A helical protein surface that mixes aromatic rings, hydrophobic patches and charged side chains poses a chemical problem: a binder has to cover the greasy parts while finding acceptable neighbors for the polar ones. Here that surface belongs to a MarR family DNA-binding transcriptional regulator from Lactonifactor, and the design is a 64-residue minibinder.

Target sequence: MEEQDTLDNNLQRMLLRISHLYFTKIYQQMDGIGIHPGQIPIIKLLGYKGELSQKEISQSLHIKPPTVAVSIKRLEKSGLIERKPDARDQRVTRVSLTEKGYHIYRTAMKQIQNNEKILFQGFTESEKCLFARFFKQIEENLERLPVDDTIKTDFMCGKE

Starting binder: MTLEEFKKLDAEEKEDVLEDMFKENKSLVKKVEKDKDSDKLEQELMELQMKMQIFMRVNYGGNQ

The two are predicted to dock like this:
């Protein structure tokens, strides 16, 4: 029997397609800039704050200290950040963007601004308010979806 | 690599996996651009990107 298209089914497919298109474009933009999306929050934080310790980065972003340490090490290897001892306590390491890092930060921020302008082109302010209400309701509904961690599926067999 | 296998990796190993996935994404995007009619390639790209988002959340979502 043929699959029946409903309005709700079509809206779900549109949501998934919008998400796919969005991340395809974002990842292409990040590739052009030379960073992966996981590094963006640290670069944004340093661009906004200037100079921070690794502990301050971990606390601000709620990222585990070992993860921050690895990320900082890799960003330094790429030439995007630099480390130096704190002027008042040389046991503390201060982290800041290099000149190259600031260029990438500003490029990324400009890209984000342009994306927002293009993405919502053609909508009134009232329509954007409705989008916010609709997206919030969908988010709440998604949080109510049941998840059963004990269900194991063999795609071919369907066993428990 | 499964999500459960990824969760067991240390911080350095997790970053290695993520960097490899972003390299794979770059290569796959180029393939999709060259063959825009391939539903298979587009599906592979979508699946990779979904996996990348999940793995990034595990690595950067923090402990609270």
């Amino acid at each position: 029997m043929e699959e029946q298209d409903t309005l709700d089914n079509n809206l779900q497919r549109m949501l998934l397609r919008i998400s796919h298109l969005y991340f395809t474009k974002i990842y292409q933009q990040m590739d052009g800039i030379g960073i992966h999306p996981g590094q963006i929050p640290i670069i944004k934080l340093l661009g906004y704050k200037g100079e921070l310790s690794q502990k301050e980065i971990s606390q601000s972003l709620h990222i585990k200290p070992p993860t921050v340490a690895v990320s900082i090490k890799r960003l330094e290897k790429s030439g995007l950040i630099e480390r130096k001892p704190d002027a008042r306590d040389q046991r503390v390491t201060r982290v800041s963007l290099t000149e190259k890092g600031y260029h990438i930060y500003r490029t990324a921020m400009k890209q984000i601004q342009n994306n927002e302008k293009i993405l919502f082109q053609g909508f009134t302010e009232s329509e954007k308010c409705l989008f916010a209400r609709f997206f919030k309701q969908i988010e709440e509904n998604l949080e109510r979806l049941p998840v059963d961690d004990t269900i194991k599926t063999d795609f071919m067999c369907g066993k428990e | 690599m499964t999500l459960e296998e990824f969760k067991k990796l240390d911080a350095e190993e997790k970053e290695d996996v993520l960097e490899d996935m972003f390299k794979e994404n770059k290569s796959l995007v180029k393939k999709v651009e060259k063959d825009k009619d391939s539903d298979k390639l587009e599906q592979e790209l979508m699946e990779l990107q979904m996996k990348m988002q999940i793995f990034m959340r595990v690595n950067y979502g923090g402990n609270q």

All structures and effects below come from computer prediction, and none has been confirmed by experiment. Each candidate makes substitutions in the best binder so far, called the reference, and is compared with it.

## Position 33

What does Glu33→Asp do in the binder's second helix?

Result: The modelled interface is essentially unchanged, and the reference stays. Glu33 hydrogen-bonds to the target's Gln28, which the shorter aspartate only grazes, so that bond appears to contribute little.

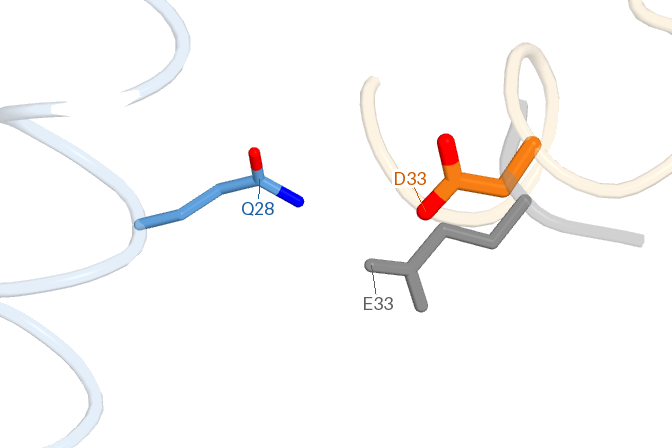
Glu33→Asp beside the target's Gln28, with the old side chain in gray, the new one in orange and target residues in blue. In every panel, a dashed line is a polar contact in that particular model; the text follows the consensus of the predictions, so the two can differ.

## Positions 12 and 42

How does the binder fare with Glu12→Lys/Glu42→Arg?

Result: The pair is predicted to diminish binding and is dropped. Glu12, in the second helix, rests on the target's Val70 and forms salt bridges with Lys73 and Arg74. Lysine keeps a backbone hydrogen bond to Arg74 but brings like charges together, a likely cause. Position 42, in the third helix, has little target contact either way.

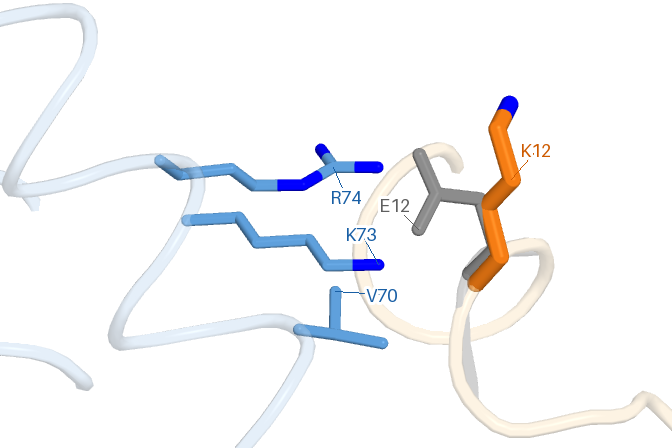
Glu12→Lys with the target's Val70, Lys73 and Arg74.

## Position 45

What follows from Leu45→Ser in the third helix?

Result: The modelled interaction gets stronger, making this the new reference. Leucine lies against the target's His20, whereas serine hydrogen-bonds to it. Histidine's ring nitrogens can donate or accept such bonds, which may explain why a small hydroxyl suits this spot.

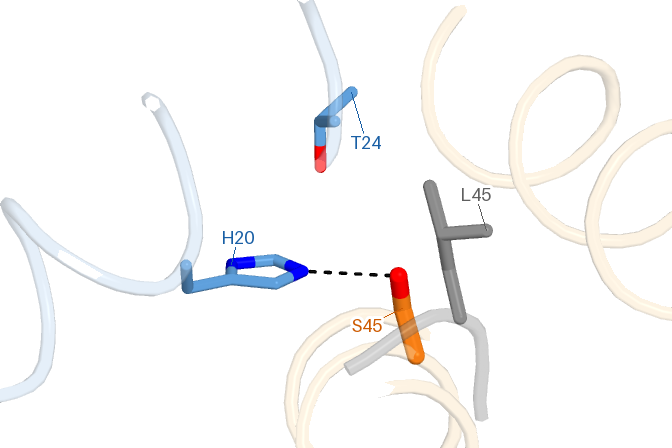
Leu45→Ser with the target's His20 and Thr24.

## Position 45 again

And what about Ser45→Pro?

Result: This substitution is computed to be unfavorable, so serine stays. Proline touches the target's His20 without hydrogen-bonding to it, and may also strain the helix. Binder Gln49 picks up a bond to His20 and Leu18 meets the target's His36, apparently without compensating.

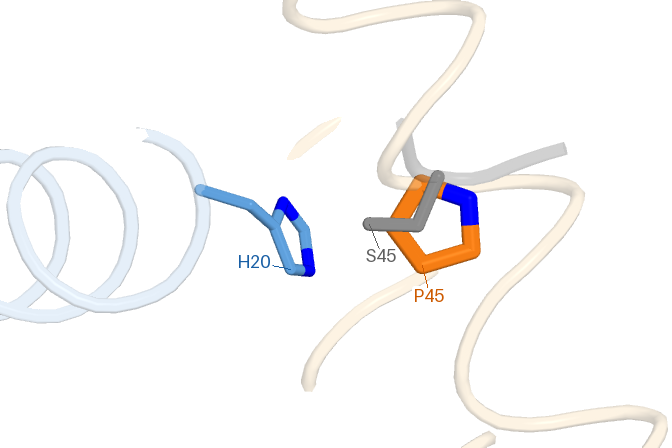
Ser45→Pro beside the target's His20.

## Positions 15 and 49

What is the effect of Glu15→Gln/Gln49→Ile?

Result: Together they are expected to enhance affinity, and both enter the reference. Position 15, in the second helix, lies against the target's Val70 and Arg74 before and after. In the third helix, Gln49 touches the target's Phe23 and hydrogen-bonds to Thr24, while isoleucine nestles against Phe23, Thr24 and Tyr27.

A hydrophobic side chain plausibly suits those rings, though neither substitution is tested alone. Binder Phe22 also reaches the target's Met30, and backbone hydrogen bonds appear from binder Leu18 and Met46 to His36 and His20, respectively.

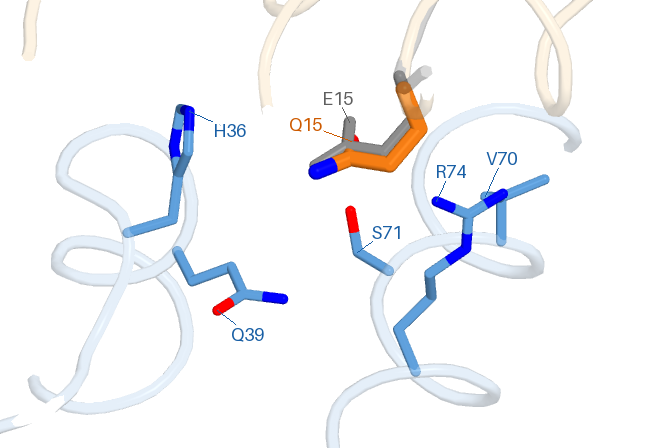
Glu15→Gln with the target's His36, Gln39, Val70, Ser71 and Arg74.

## Position 39

Does Asp39→Gln, in the third helix, make a difference?

Result: Predicted binding stays about level, and the reference is kept. Neither side chain has lasting contact with the target, so the lost charge probably goes unnoticed.

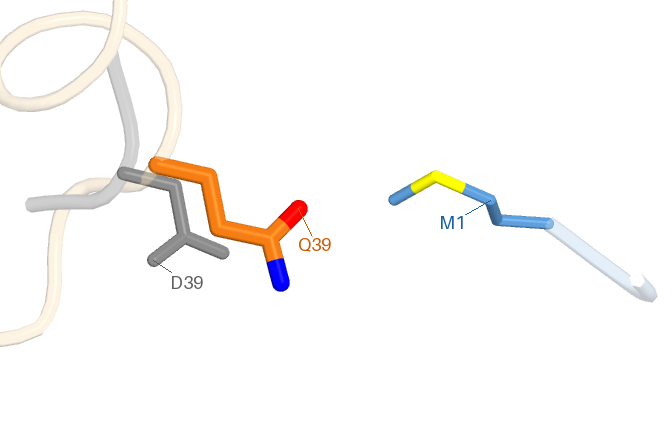
Asp39→Gln with the target's Met1.

## Positions 33 and 47

What happens with Glu33→Lys/Glu47→Ala?

Result: The modelled interface deteriorates, and the candidate is set aside. Lysine loses the hydrogen bond to the target's Gln28, but aspartate lost it harmlessly, and position 47 in the third helix makes no stable contact. Shifts elsewhere may matter: binder Phe22, Ile49 and Met56 leave the target's Met30, Thr24 and His36, respectively, although other contacts form. The cause remains unclear.

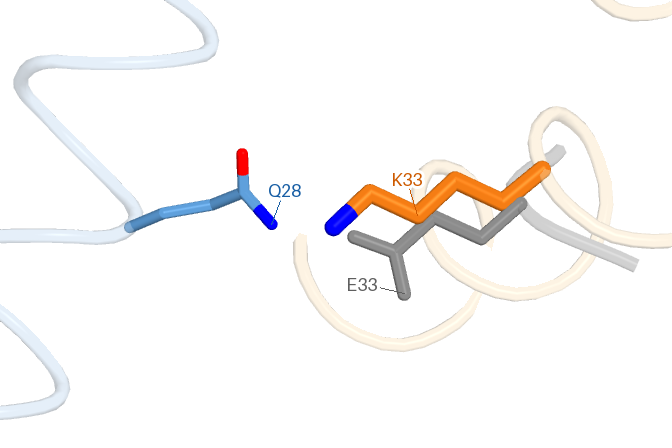
Glu33→Lys beside the target's Gln28.

## Position 59

How does Asn59→His play out late in the third helix?

Result: The substitution is computed to be roughly neutral and is not adopted. Both residues make a backbone hydrogen bond with the target's Thr67. Histidine also leans on that threonine, while binder Ala11 loses touch with the target's Val70, perhaps offsetting the gain.

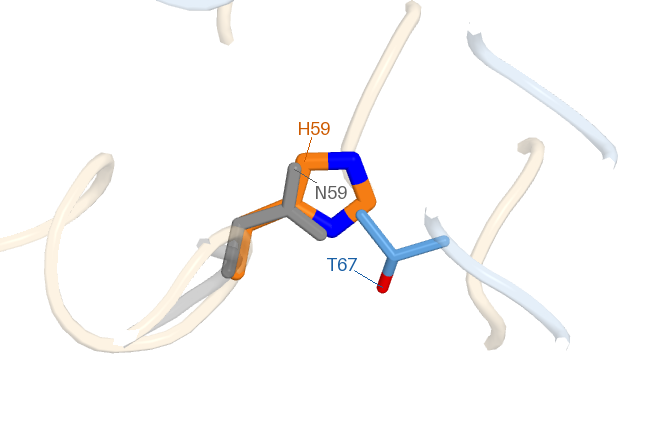
Asn59→His beside the target's Thr67.

## Positions 12 and 46

Where does Glu12→Gln/Met46→Asn lead?

Result: It is expected to reduce affinity sharply, so the reference stands. Neutral glutamine forfeits the salt bridges to the target's Lys73 and Arg74, along with the backbone bond to Arg74. In the third helix, Asn46 still touches the target's His20 but lacks methionine's backbone bond to it. The missing charge is a plausible culprit, though both substitutions may contribute.

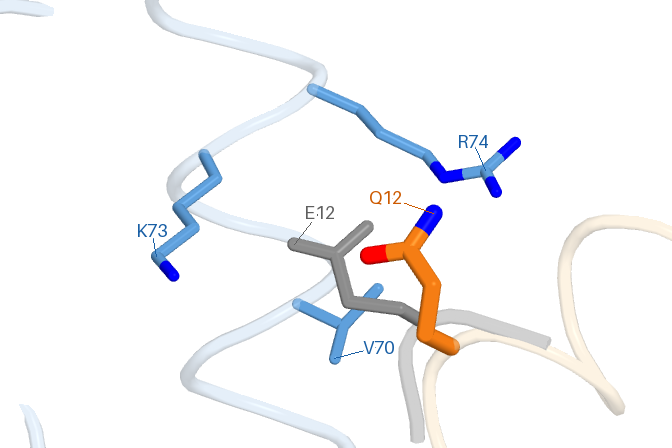
Glu12→Gln with the target's Val70, Lys73 and Arg74.

## Positions 22 and 25

What comes of Phe22→Arg/Asn25→Asp in the second helix?

Result: The modelled interaction gets much weaker, and the pair is discarded. The candidate cannot be placed reliably on the target, so its contacts are unknown. In the reference, Phe22 sits among the target's Tyr27, Met30, Asp31, His36 and Pro37, while Asn25 just brushes Tyr27. Charge may be poorly tolerated on this partly hydrophobic patch, but the two effects cannot be separated here.

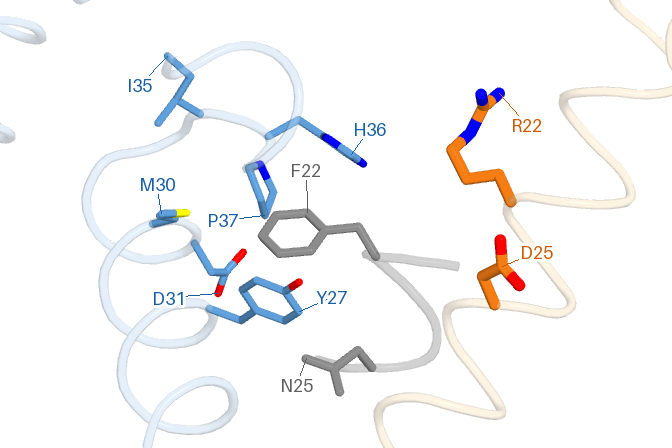
Phe22→Arg/Asn25→Asp laid onto the reference's pose, with the target's Tyr27, Met30, Asp31, Ile35, His36 and Pro37.

## Position 53

What does Gln53→Asn change in the third helix?

Result: Expected affinity hardly moves, and glutamine remains. Contact with the target's Phe23 gives way to a hydrogen bond with Tyr27, seemingly an even trade.

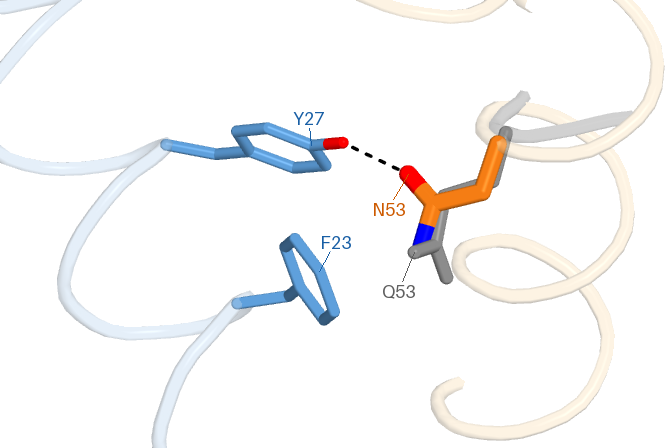
Gln53→Asn with the target's Phe23 and Tyr27.

## Positions 12 and 60

How does the interface respond to Glu12→Asp/Tyr60→Lys?

Result: The combination is computed to be unfavorable and goes no further. Aspartate preserves glutamate's contacts, salt bridges included, which casts suspicion on position 60 in the third helix. Tyrosine's broad ring covers the target's Gly38, Ile63 and Thr67; lysine retains only Ile63 and adds a backbone hydrogen bond with Lys64. Binder Phe22 and Met56 also lose some packing.

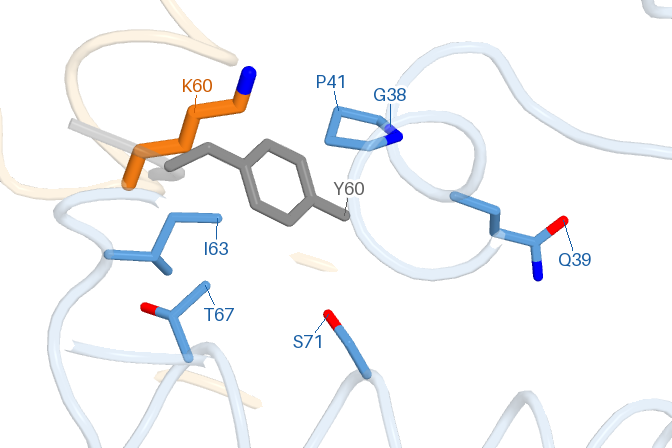
Tyr60→Lys with the target's Gly38, Gln39, Pro41, Ile63, Thr67 and Ser71.

## Positions 26 and 29

What do Lys26→Ile/Val29→Ile bring to the second helix?

Result: The pair is predicted to boost binding and becomes the reference. Ile26 gives up lysine's salt bridge to the target's Asp31, but still touches that residue and reaches Tyr27. Ile29 extends valine's contact with Gln28 to Thr24 and Tyr27. Binder Asn25 settles against Tyr27 too, while a few third-helix contacts come and go. Better coverage of that ring may outweigh the lost salt bridge, though the credit belongs to the pair.

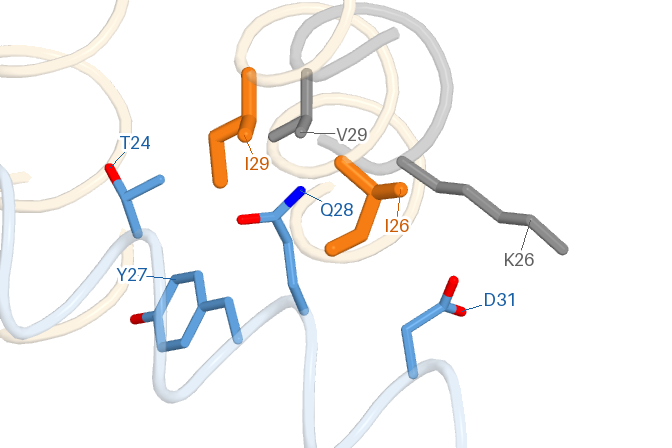
Lys26→Ile/Val29→Ile with the target's Thr24, Tyr27, Gln28 and Asp31.

## Position 25

What does Asn25→Asp do by itself?

Result: The modelled interface deteriorates severely, and asparagine stays. Asn25 lies against the target's Tyr27, but with aspartate no trustworthy binding arrangement emerges. The two are similar in shape, so the negative charge is the likely problem. This substitution could also account for the earlier loss with Phe22→Arg, leaving arginine's own effect unknown.

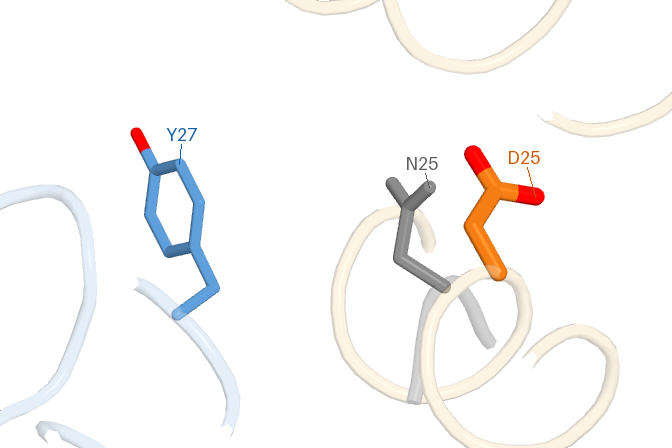
Asn25→Asp beside the target's Tyr27.

## Positions 33 and 46

What is the outcome of Glu33→Asn/Met46→Leu?

Result: The modelled interaction is about as strong as before, so the reference holds. Asparagine maintains the hydrogen bond to the target's Gln28, and leucine rests on His20 as methionine does. Binder Phe22 slips off the target's Met30 at no apparent cost.

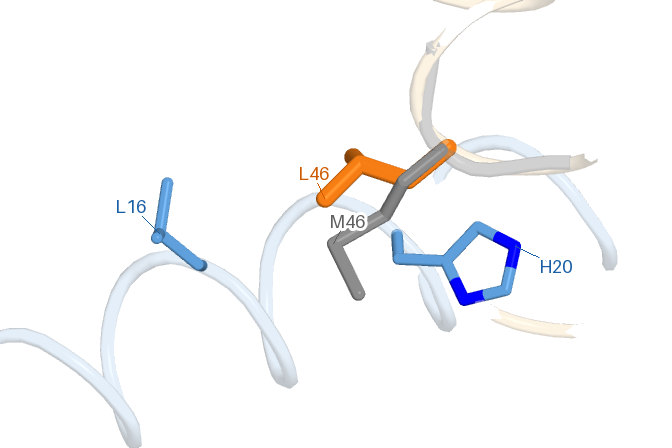
Met46→Leu with the target's Leu16 and His20.

## Positions 3 and 18

How does the design do with Leu3→Gly/Leu18→Phe?

Result: These substitutions are predicted to diminish binding and are left out. In the second helix, Leu18's backbone hydrogen bond to the target's His36 is replaced by phenylalanine packing, and binder Phe22 leaves Met30. Position 3 has no regular target contact, but glycine could loosen the first helix, so either change may be responsible.

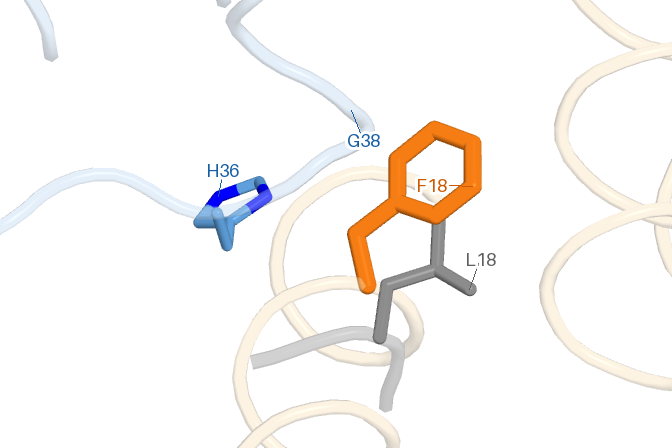
Leu18→Phe with the target's His36 and Gly38.

## What this target wants

The best design carries Glu15→Gln/Lys26→Ile/Val29→Ile/Leu45→Ser/Gln49→Ile. It is predicted to bind far better than the starting binder, with a confidently modelled interface.

Final binder: MTLEEFKKLDAEEKQDVLEDMFKENISLIKKVEKDKDSDKLEQESMELIMKMQIFMRVNYGGNQ

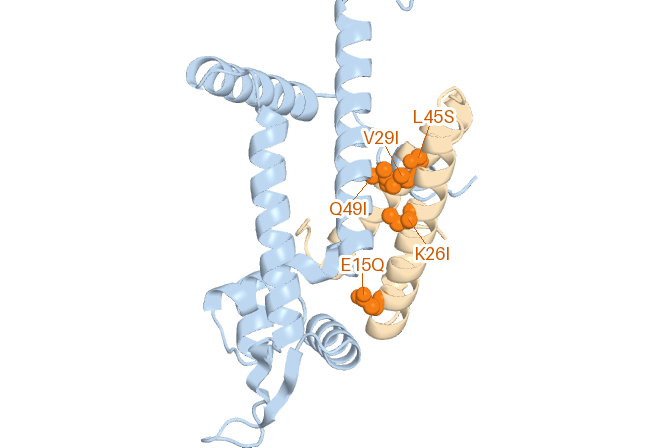
The final complex, with the target in pale blue, the binder in pale orange and side chains that differ from the start as orange spheres.

The predictions favor hydrophobic coverage around the target's Phe23 and Tyr27, supplied by binder Ile26, Ile29 and Ile49, with Phe22 and Met52 bridging from Tyr27 to Pro37. They favor a small hydrogen-bonding side chain at binder position 45, facing the target's His20, and neutral asparagine at 25.

Designs that retain an acid at position 12 and tyrosine at 60 also do well, though that evidence comes from paired substitutions. The acid joins binder Asp16 and Glu19 at the target's Arg74, and the tyrosine covers Gly38, Ile63 and Thr67. Binder positions 39, 53 and 59 tolerate the replacements tried, as does 33 with aspartate or asparagine.

The predictions argue most clearly against aspartate at 25 and proline at 45 and, more tentatively, against neutralizing or reversing the charge at 12.